Biochemist: How does an antibody grip a surface where arginines and aspartates sit beside exposed hydrophobic side chains? That is the problem on this largely helical site of a Bacillota protein containing an IS110-like transposase N-terminal domain.

The target sequence is: MEILIERCCGLDVHKKSITACIITPKGKEIRSFETLTRRLVDLVDWIKSERCSHVAMESTGDYWKPIYNLLELEDVKPIVVNAQHIKAVPGEKRM

The starting antibody Fv is: VH: EVQLVQSGAEVKKPGASVKVSCKASGYTFTFAYTYWVRQAPGQGLEWIGEIDPVFDKINFNEKFKSRATLTVDTSTSTAYLELSSLRSEDTAVYYCARILLQYYWGQGTLVTVSS VL: DIQMTQSPSSLSASVGDRVTITCKASQNIDGSLAWFQQKPGKAPKGLIRSAKTLLSGVPSRFSGSGSGTDFTLTISSLQPEDFATYYCQQYESDEHTFGQGTKVEIK

Structural biologist: Every structure and binding effect here is computed, not measured. Numbering runs sequentially along each chain, without an antibody scheme. Initially, the heavy-chain loops cover target Leu36, Pro66 and Leu70. Heavy-chain Glu50 and light-chain Asp94 form salt bridges with target Arg38, while light-chain Glu92 pairs with target Arg39.

Biochemist: What happens with light-chain tyrosine in place of Arg49 and glutamine in place of Asp94?

Structural biologist: Computed binding goes down. Framework Arg49 rests on target Val41 and pairs with Asp45, while Asp94 in CDR-L3 pairs with target Arg38. The variant has no reliable pose, so lost charge pairing is only a plausible explanation. The starting design remains the incumbent, our best so far.

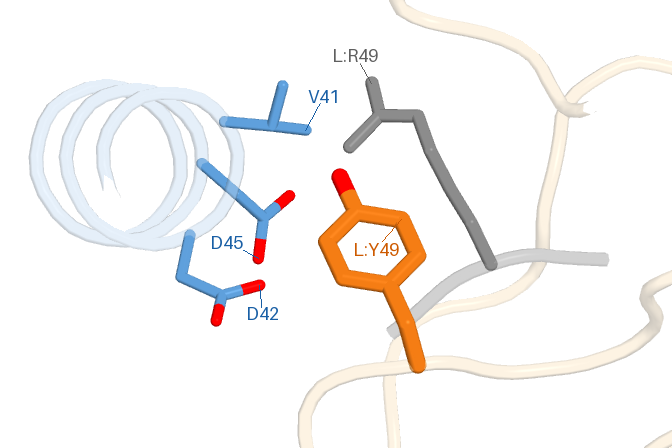
Light-chain tyrosine (orange) in place of Arg49 (gray), with target Val41, Asp42 and Asp45 (blue). Only one of the repeated predictions is pictured each time, with dashes for its possible hydrogen bonds; some don't hold up in repeat predictions, and the text doesn't count them.

Biochemist: And heavy-chain tyrosine in place of Phe55, with light-chain phenylalanine in place of Glu92?

Structural biologist: The modelled interface improves, and both are carried forward. Tyr55 in CDR-H2 keeps the packing on target Thr35, Leu36, Leu40 and Pro66, though not Tyr63. Phe92 in CDR-L3 gives up the salt bridge to target Arg39 but retains its backbone hydrogen bond. These contacts don't explain the gain.

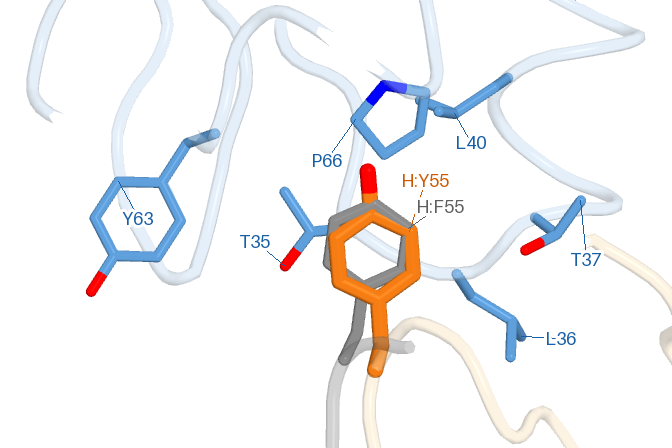
Heavy-chain tyrosine in place of Phe55, with target Leu36, Leu40, Tyr63 and Pro66.

Biochemist: What about heavy-chain tryptophan in place of Tyr33?

Structural biologist: It underperforms in silico. Either ring at this CDR-H1 position lies against target Thr37 and Arg38, but tyrosine also hydrogen bonds to Arg38. The bulkier indole may fit less comfortably, despite new light-chain contacts elsewhere.

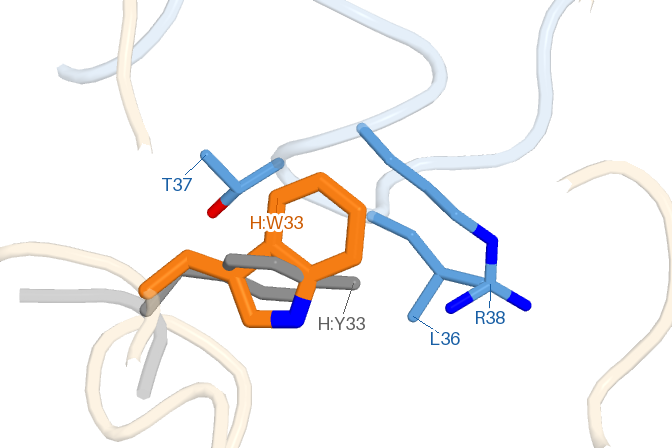
Heavy-chain tryptophan in place of Tyr33, with target Leu36, Thr37 and Arg38.

Biochemist: Next, heavy-chain tyrosine in place of Phe31 and light-chain methionine in place of Phe92?

Structural biologist: Computed binding is essentially unchanged, so the incumbent stays. In CDR-H1, Phe31 leans on target Asn69, whereas tyrosine only grazes Thr37. Met92 brushes target Arg38 and Arg39 without the backbone hydrogen bond. The lost contacts seem to matter little.

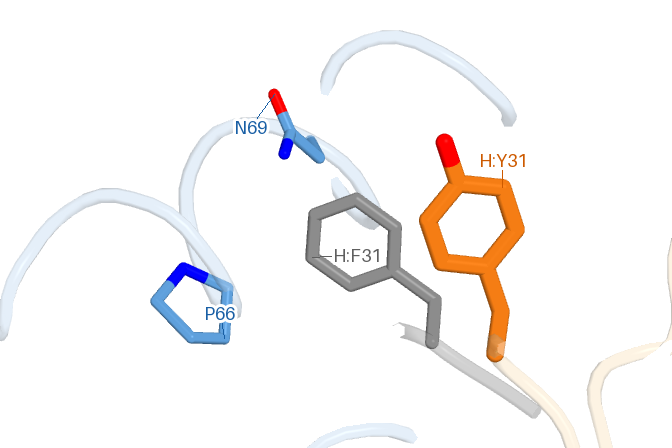
Heavy-chain tyrosine in place of Phe31, with target Pro66 and Asn69.

Biochemist: How about heavy-chain methionine in place of Phe31, with light-chain valine in place of Gly31?

Structural biologist: This pair outperforms in silico and joins the incumbent. Met31 lies against target Pro66 instead of Asn69, perhaps because a flexible hydrophobic chain suits that nonpolar ring. Val31 in CDR-L1, like the glycine, makes no consistent contact, but light-chain Ser50 gains packing against target Asp45. Either substitution could be responsible.

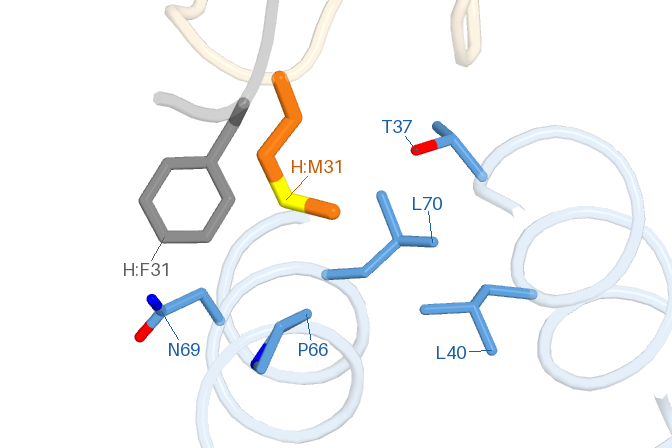
Heavy-chain methionine in place of Phe31, with target Pro66, Asn69 and Leu70.

Biochemist: What of light-chain aspartate in place of Ser50 and glycine in place of Ser93?

Structural biologist: Computed binding goes down sharply. In the incumbent, Ser50 in CDR-L2 hydrogen bonds to target Asp42 and Asp45, and the Ser93 backbone to target Arg38. The variant cannot be placed with confidence. I suspect repulsion between carboxylates, though glycine might also loosen CDR-L3.

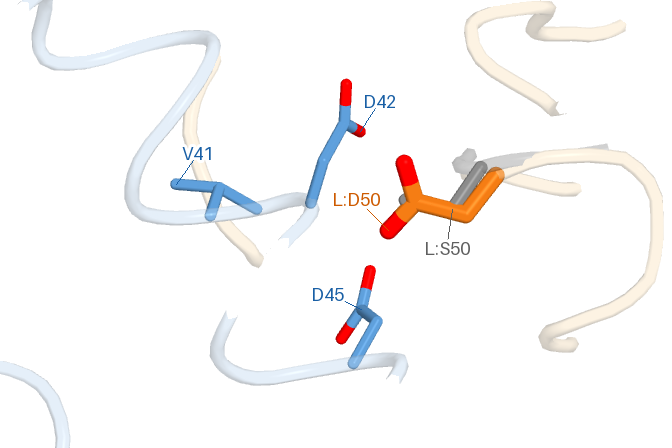
Light-chain aspartate in place of Ser50, overlaid on the earlier design's pose, with target Val41, Asp42 and Asp45.

Biochemist: And light-chain leucine in place of Phe92, alone?

Structural biologist: Computed binding goes up, and leucine is kept. Phe92 by now only skims the two target arginines. Leu92 packs against Arg39 and hydrogen bonds through its backbone to Arg38, while light-chain Thr53 and His96 gain hydrogen bonds to target Asp45 and Arg38, respectively. Leucine's compact, branched shape may let the loop settle closer.

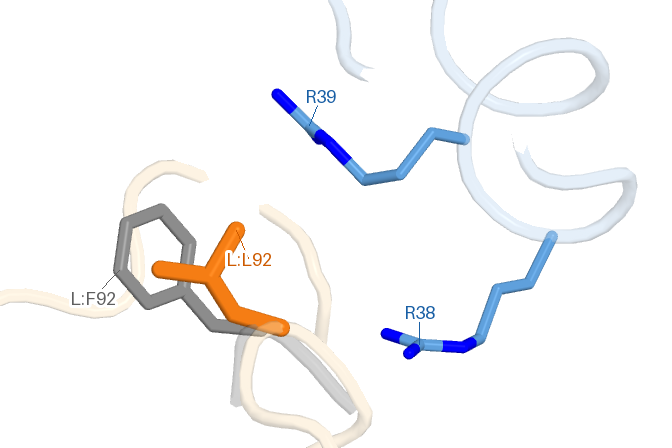
Light-chain leucine in place of Phe92, with target Arg38 and Arg39.

Biochemist: The next trial has heavy-chain lysine in place of Leu100 and light-chain aspartate in place of Leu92. How does it fare?

Structural biologist: The modelled interface deteriorates badly. Lys100 in CDR-H3 retains contact with target Leu70 and reaches Leu73, but a charge among leucines is probably costly to desolvate. Asp92 no longer packs against target Arg39, and its backbone hydrogen bond moves there from Arg38. Light-chain Ser32 also loses its bonds to target Arg39 and Asp42.

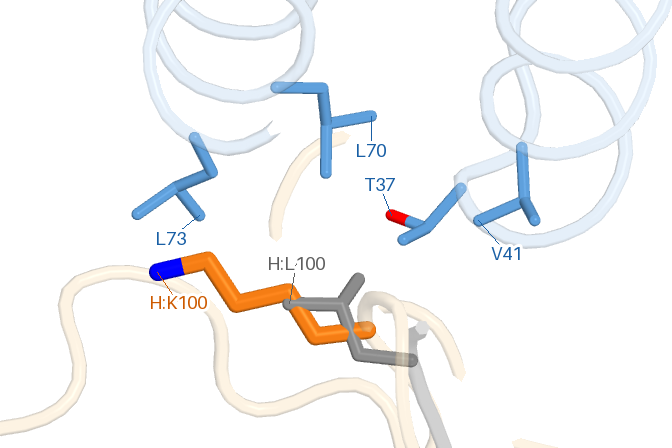
Heavy-chain lysine in place of Leu100, with target Val41, Leu70 and Leu73.

Biochemist: What about heavy-chain glutamate in place of Tyr55, with light-chain arginine in place of Ser93?

Structural biologist: That underperforms in silico by a wide margin. Glu55 leaves the largely nonpolar patch that tyrosine covers, and Arg93 trades a backbone hydrogen bond to target Arg38 for a glancing contact with Leu36. Target Arg38 finds new heavy-chain partners but loses its salt bridge to heavy-chain Glu50, apparently a poor exchange.

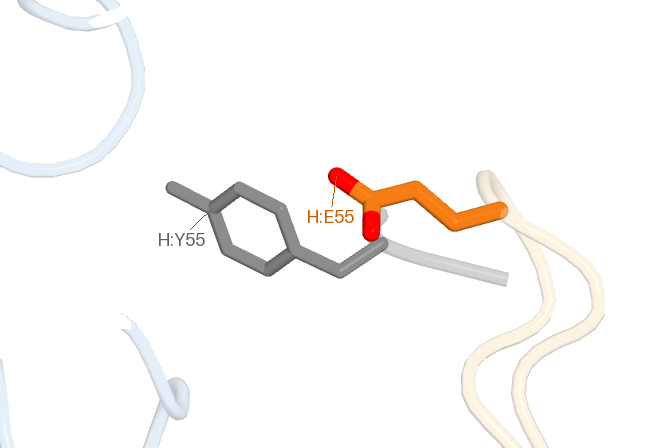
Heavy-chain glutamate in place of Tyr55, with the old binder overlaid on the new pose and no target residue near enough to draw.

Biochemist: And heavy-chain threonine in place of Tyr33, with light-chain asparagine in place of Ser32?

Structural biologist: Computed binding goes down. Threonine seems too short to replace tyrosine's packing, scarcely reaching target Thr37. Asn32 in CDR-L1 keeps serine's hydrogen bond to target Arg39 but drops the one to Asp42. Light-chain Ser50 and Thr53 also lose bonds to the target aspartates.

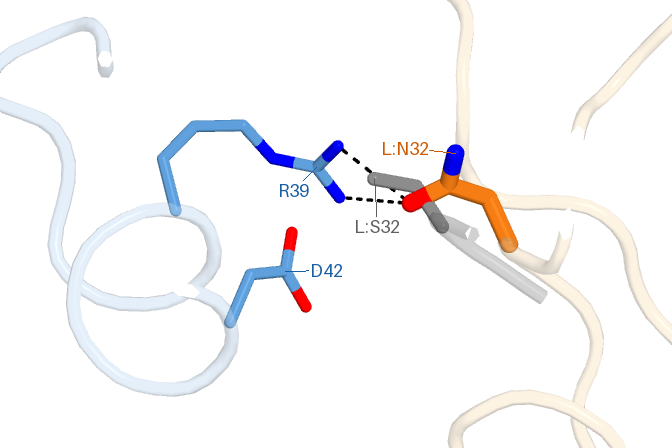
Light-chain asparagine in place of Ser32, with target Arg39 and Asp42.

Biochemist: Within CDR-H2, what of heavy-chain threonine in place of Tyr55 and valine in place of Lys57?

Structural biologist: The modelled interface deteriorates. Val57 rests on target Leu36 just as lysine does, but Thr55 makes only slight contact with target Thr35 and Leu36 and misses Leu40 and Pro66. Losing the broad ring looks the likelier cause.

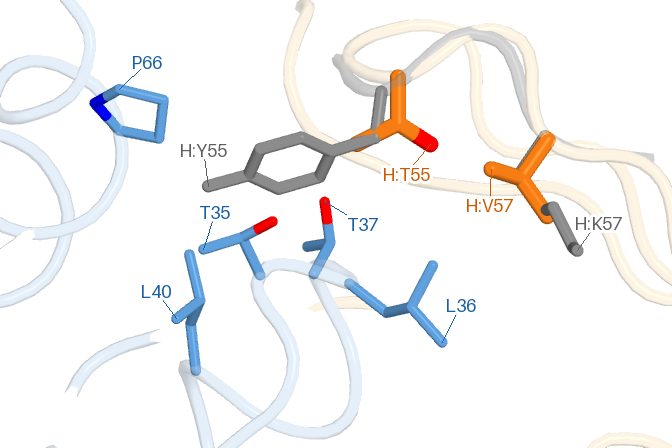
Heavy-chain threonine in place of Tyr55 and valine in place of Lys57, with target Thr35, Leu36, Leu40 and Pro66.

Biochemist: Suppose we have heavy-chain leucine in place of Met31 and phenylalanine in place of Tyr55?

Structural biologist: Together they underperform in silico. The incumbent's Met31 spans target Pro66, Asn69 and Leu70, whereas leucine merely brushes Thr37 and Leu70. Phe55 preserves tyrosine's packing and adds target Thr37. That suggests methionine's unbranched reach matters, although the trial doesn't isolate it.

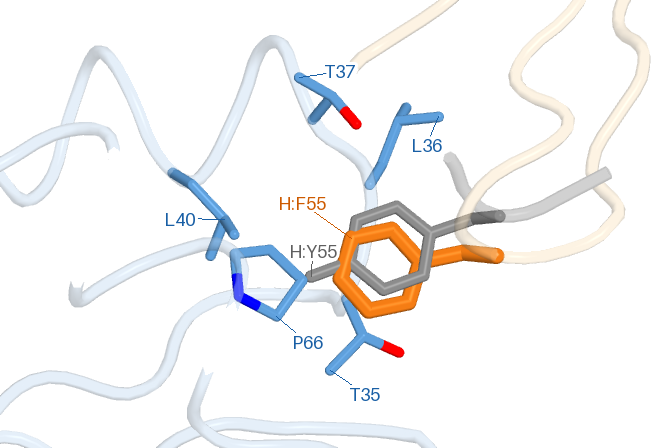
Heavy-chain phenylalanine in place of Tyr55, with target Thr35, Leu36, Thr37, Leu40 and Pro66.

Biochemist: How about heavy-chain histidine in place of Tyr55 and light-chain asparagine in place of Tyr91?

Structural biologist: Computed binding goes down steeply. His55 hydrogen bonds to the backbone of target Thr35 but lets go of Leu40 and Pro66. In CDR-L3, Tyr91 lies across target Arg38 and Asp42 and hydrogen bonds to the latter. Asparagine forfeits those contacts while adding bonds to target Arg39. New hydrogen bonds apparently cannot repay the lost packing.

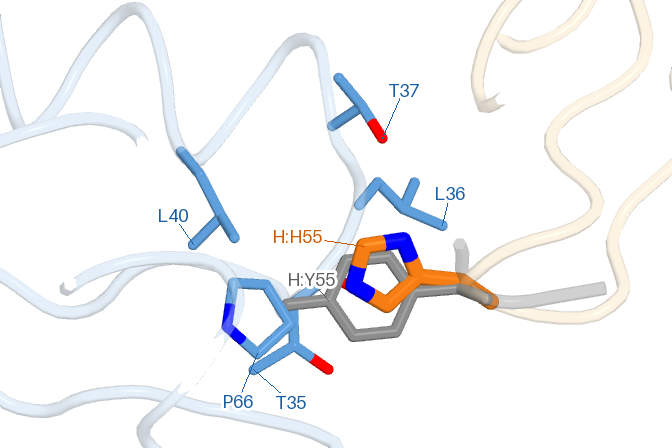
Heavy-chain histidine in place of Tyr55, with target Thr35, Leu36, Leu40 and Pro66.

Biochemist: And heavy-chain phenylalanine in place of Tyr55, with light-chain glutamate in place of Leu92?

Structural biologist: With both starting residues restored, the modelled interface deteriorates. Phe55 again covers tyrosine's patch. Glu92 regains its salt bridge to target Arg39, but leucine's packing disappears, as do hydrogen bonds from light-chain Ser32, Ser50 and Thr53 to the target aspartates. One added charge pair may not offset those losses.

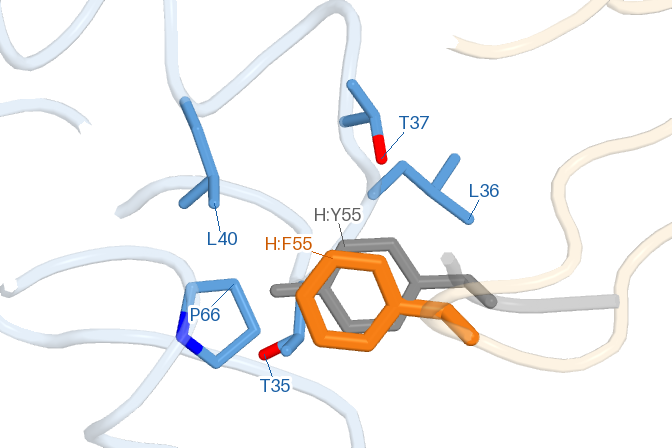
Heavy-chain phenylalanine in place of Tyr55, with target Leu36, Thr37, Leu40 and Pro66.

Biochemist: What follows from heavy-chain glycine in place of Tyr33 and light-chain proline in place of Thr53?

Structural biologist: The variant underperforms in silico. Glycine has no side chain to lay against target Thr37 and Arg38. Pro53 in CDR-L2 still touches target Asp45, but lacks both a hydroxyl and a backbone NH, and the hydrogen bond is lost. Both substitutions plausibly contribute.

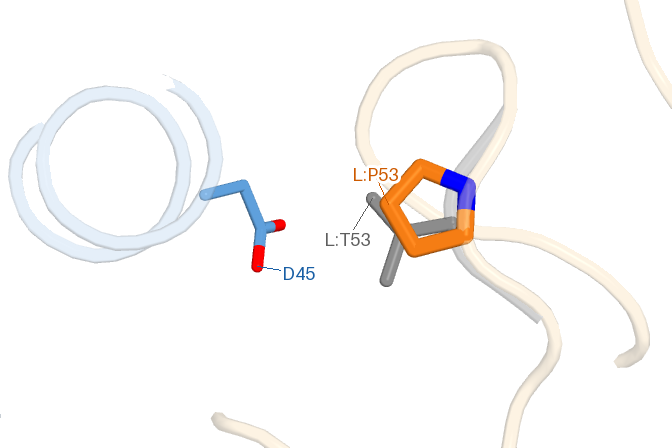
Light-chain proline in place of Thr53, with target Asp45.

Biochemist: What about heavy-chain phenylalanine in place of Leu101?

Structural biologist: Computed binding holds about level, and leucine stays. Both residues reach from CDR-H3 to target Leu70 and Glu74, with the ring exchanging Leu73 for Val41 and Val44. Light-chain Arg49 and Ser50 lose some contacts, which may cancel any benefit.

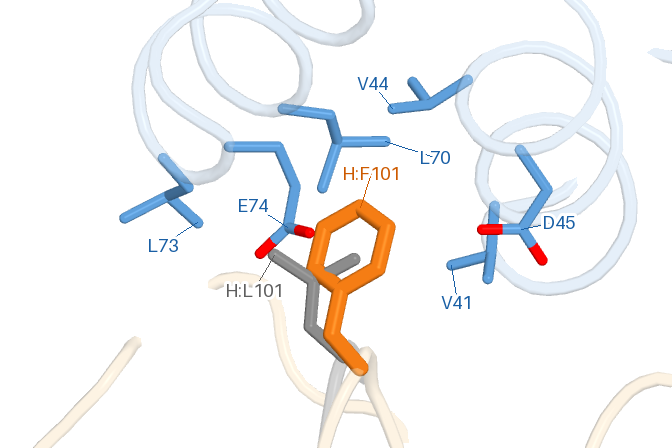
Heavy-chain phenylalanine in place of Leu101, with target Val41, Val44, Leu70, Leu73 and Glu74.

Biochemist: And heavy-chain isoleucine in place of Thr28, with leucine in place of Tyr33?

Structural biologist: The modelled interface improves, and both are kept. Neither residue at position 28 engages the target consistently, while Leu33 preserves the packing on target Thr37 and Arg38. Light-chain Val31 now meets target Asp42, and light-chain Asp94 no longer sits near the like-charged target Glu34. Leucine may allow a better seating, but its share of the gain is unresolved.

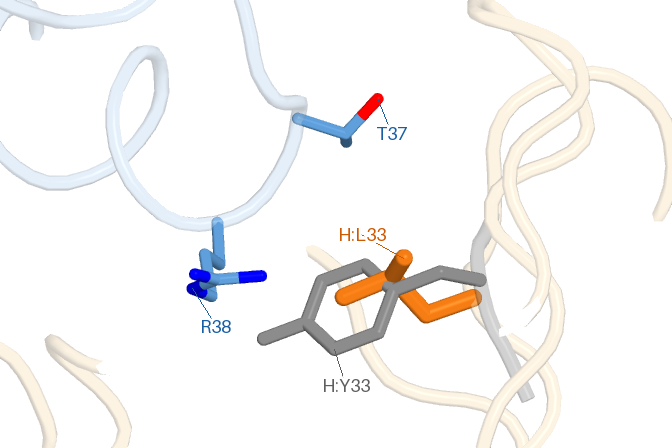
Heavy-chain leucine in place of Tyr33, with target Thr37 and Arg38.

Biochemist: Which design comes out best overall?

Structural biologist: That one, which far outperforms the starting design in silico. It carries heavy-chain Ile28, Met31, Leu33 and Tyr55, with light-chain Val31 and Leu92.

Its sequence is: VH: EVQLVQSGAEVKKPGASVKVSCKASGYIFTMALTYWVRQAPGQGLEWIGEIDPVYDKINFNEKFKSRATLTVDTSTSTAYLELSSLRSEDTAVYYCARILLQYYWGQGTLVTVSS VL: DIQMTQSPSSLSASVGDRVTITCKASQNIDVSLAWFQQKPGKAPKGLIRSAKTLLSGVPSRFSGSGSGTDFTLTISSLQPEDFATYYCQQYLSDEHTFGQGTKVEIK

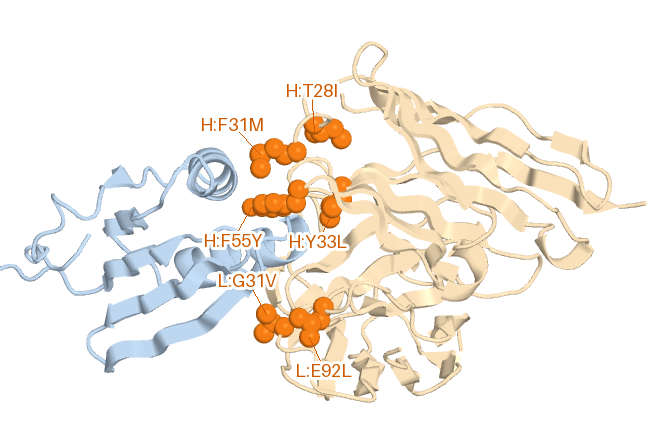
The final complex, with the target pale blue, the binder pale orange and side chains that differ from the start as orange spheres.

Biochemist: So what does this target want from a binder?

Structural biologist: The predictions favor hydrophobic heavy-chain side chains over target Leu36, Leu40, Pro66 and Leu70: a broad tyrosine ring at 55, flexible methionine at 31, leucine at 100, and leucine or phenylalanine at 101. At heavy-chain 33, they favor a medium-sized side chain that still reaches target Thr37 and Arg38.

Around target Arg38, the favored design keeps the charges of heavy-chain Glu50 and light-chain Asp94, the ring of light-chain Tyr91, and backbone hydrogen bonds from CDR-L3. Light-chain Leu92 packs against target Arg39. Target Asp42 and Asp45 are met by small hydroxyl-bearing residues, light-chain Ser32, Ser50 and Thr53, with light-chain Arg49 supplying a positive charge.

Since most substitutions come in pairs, these preferences are largely inferences. With that caution, the predictions argue against charge at heavy-chain 55 or 100, smaller polar residues at heavy-chain 55 or light-chain 91, extremes of size at heavy-chain 33, and acids at light-chain 50 or 92.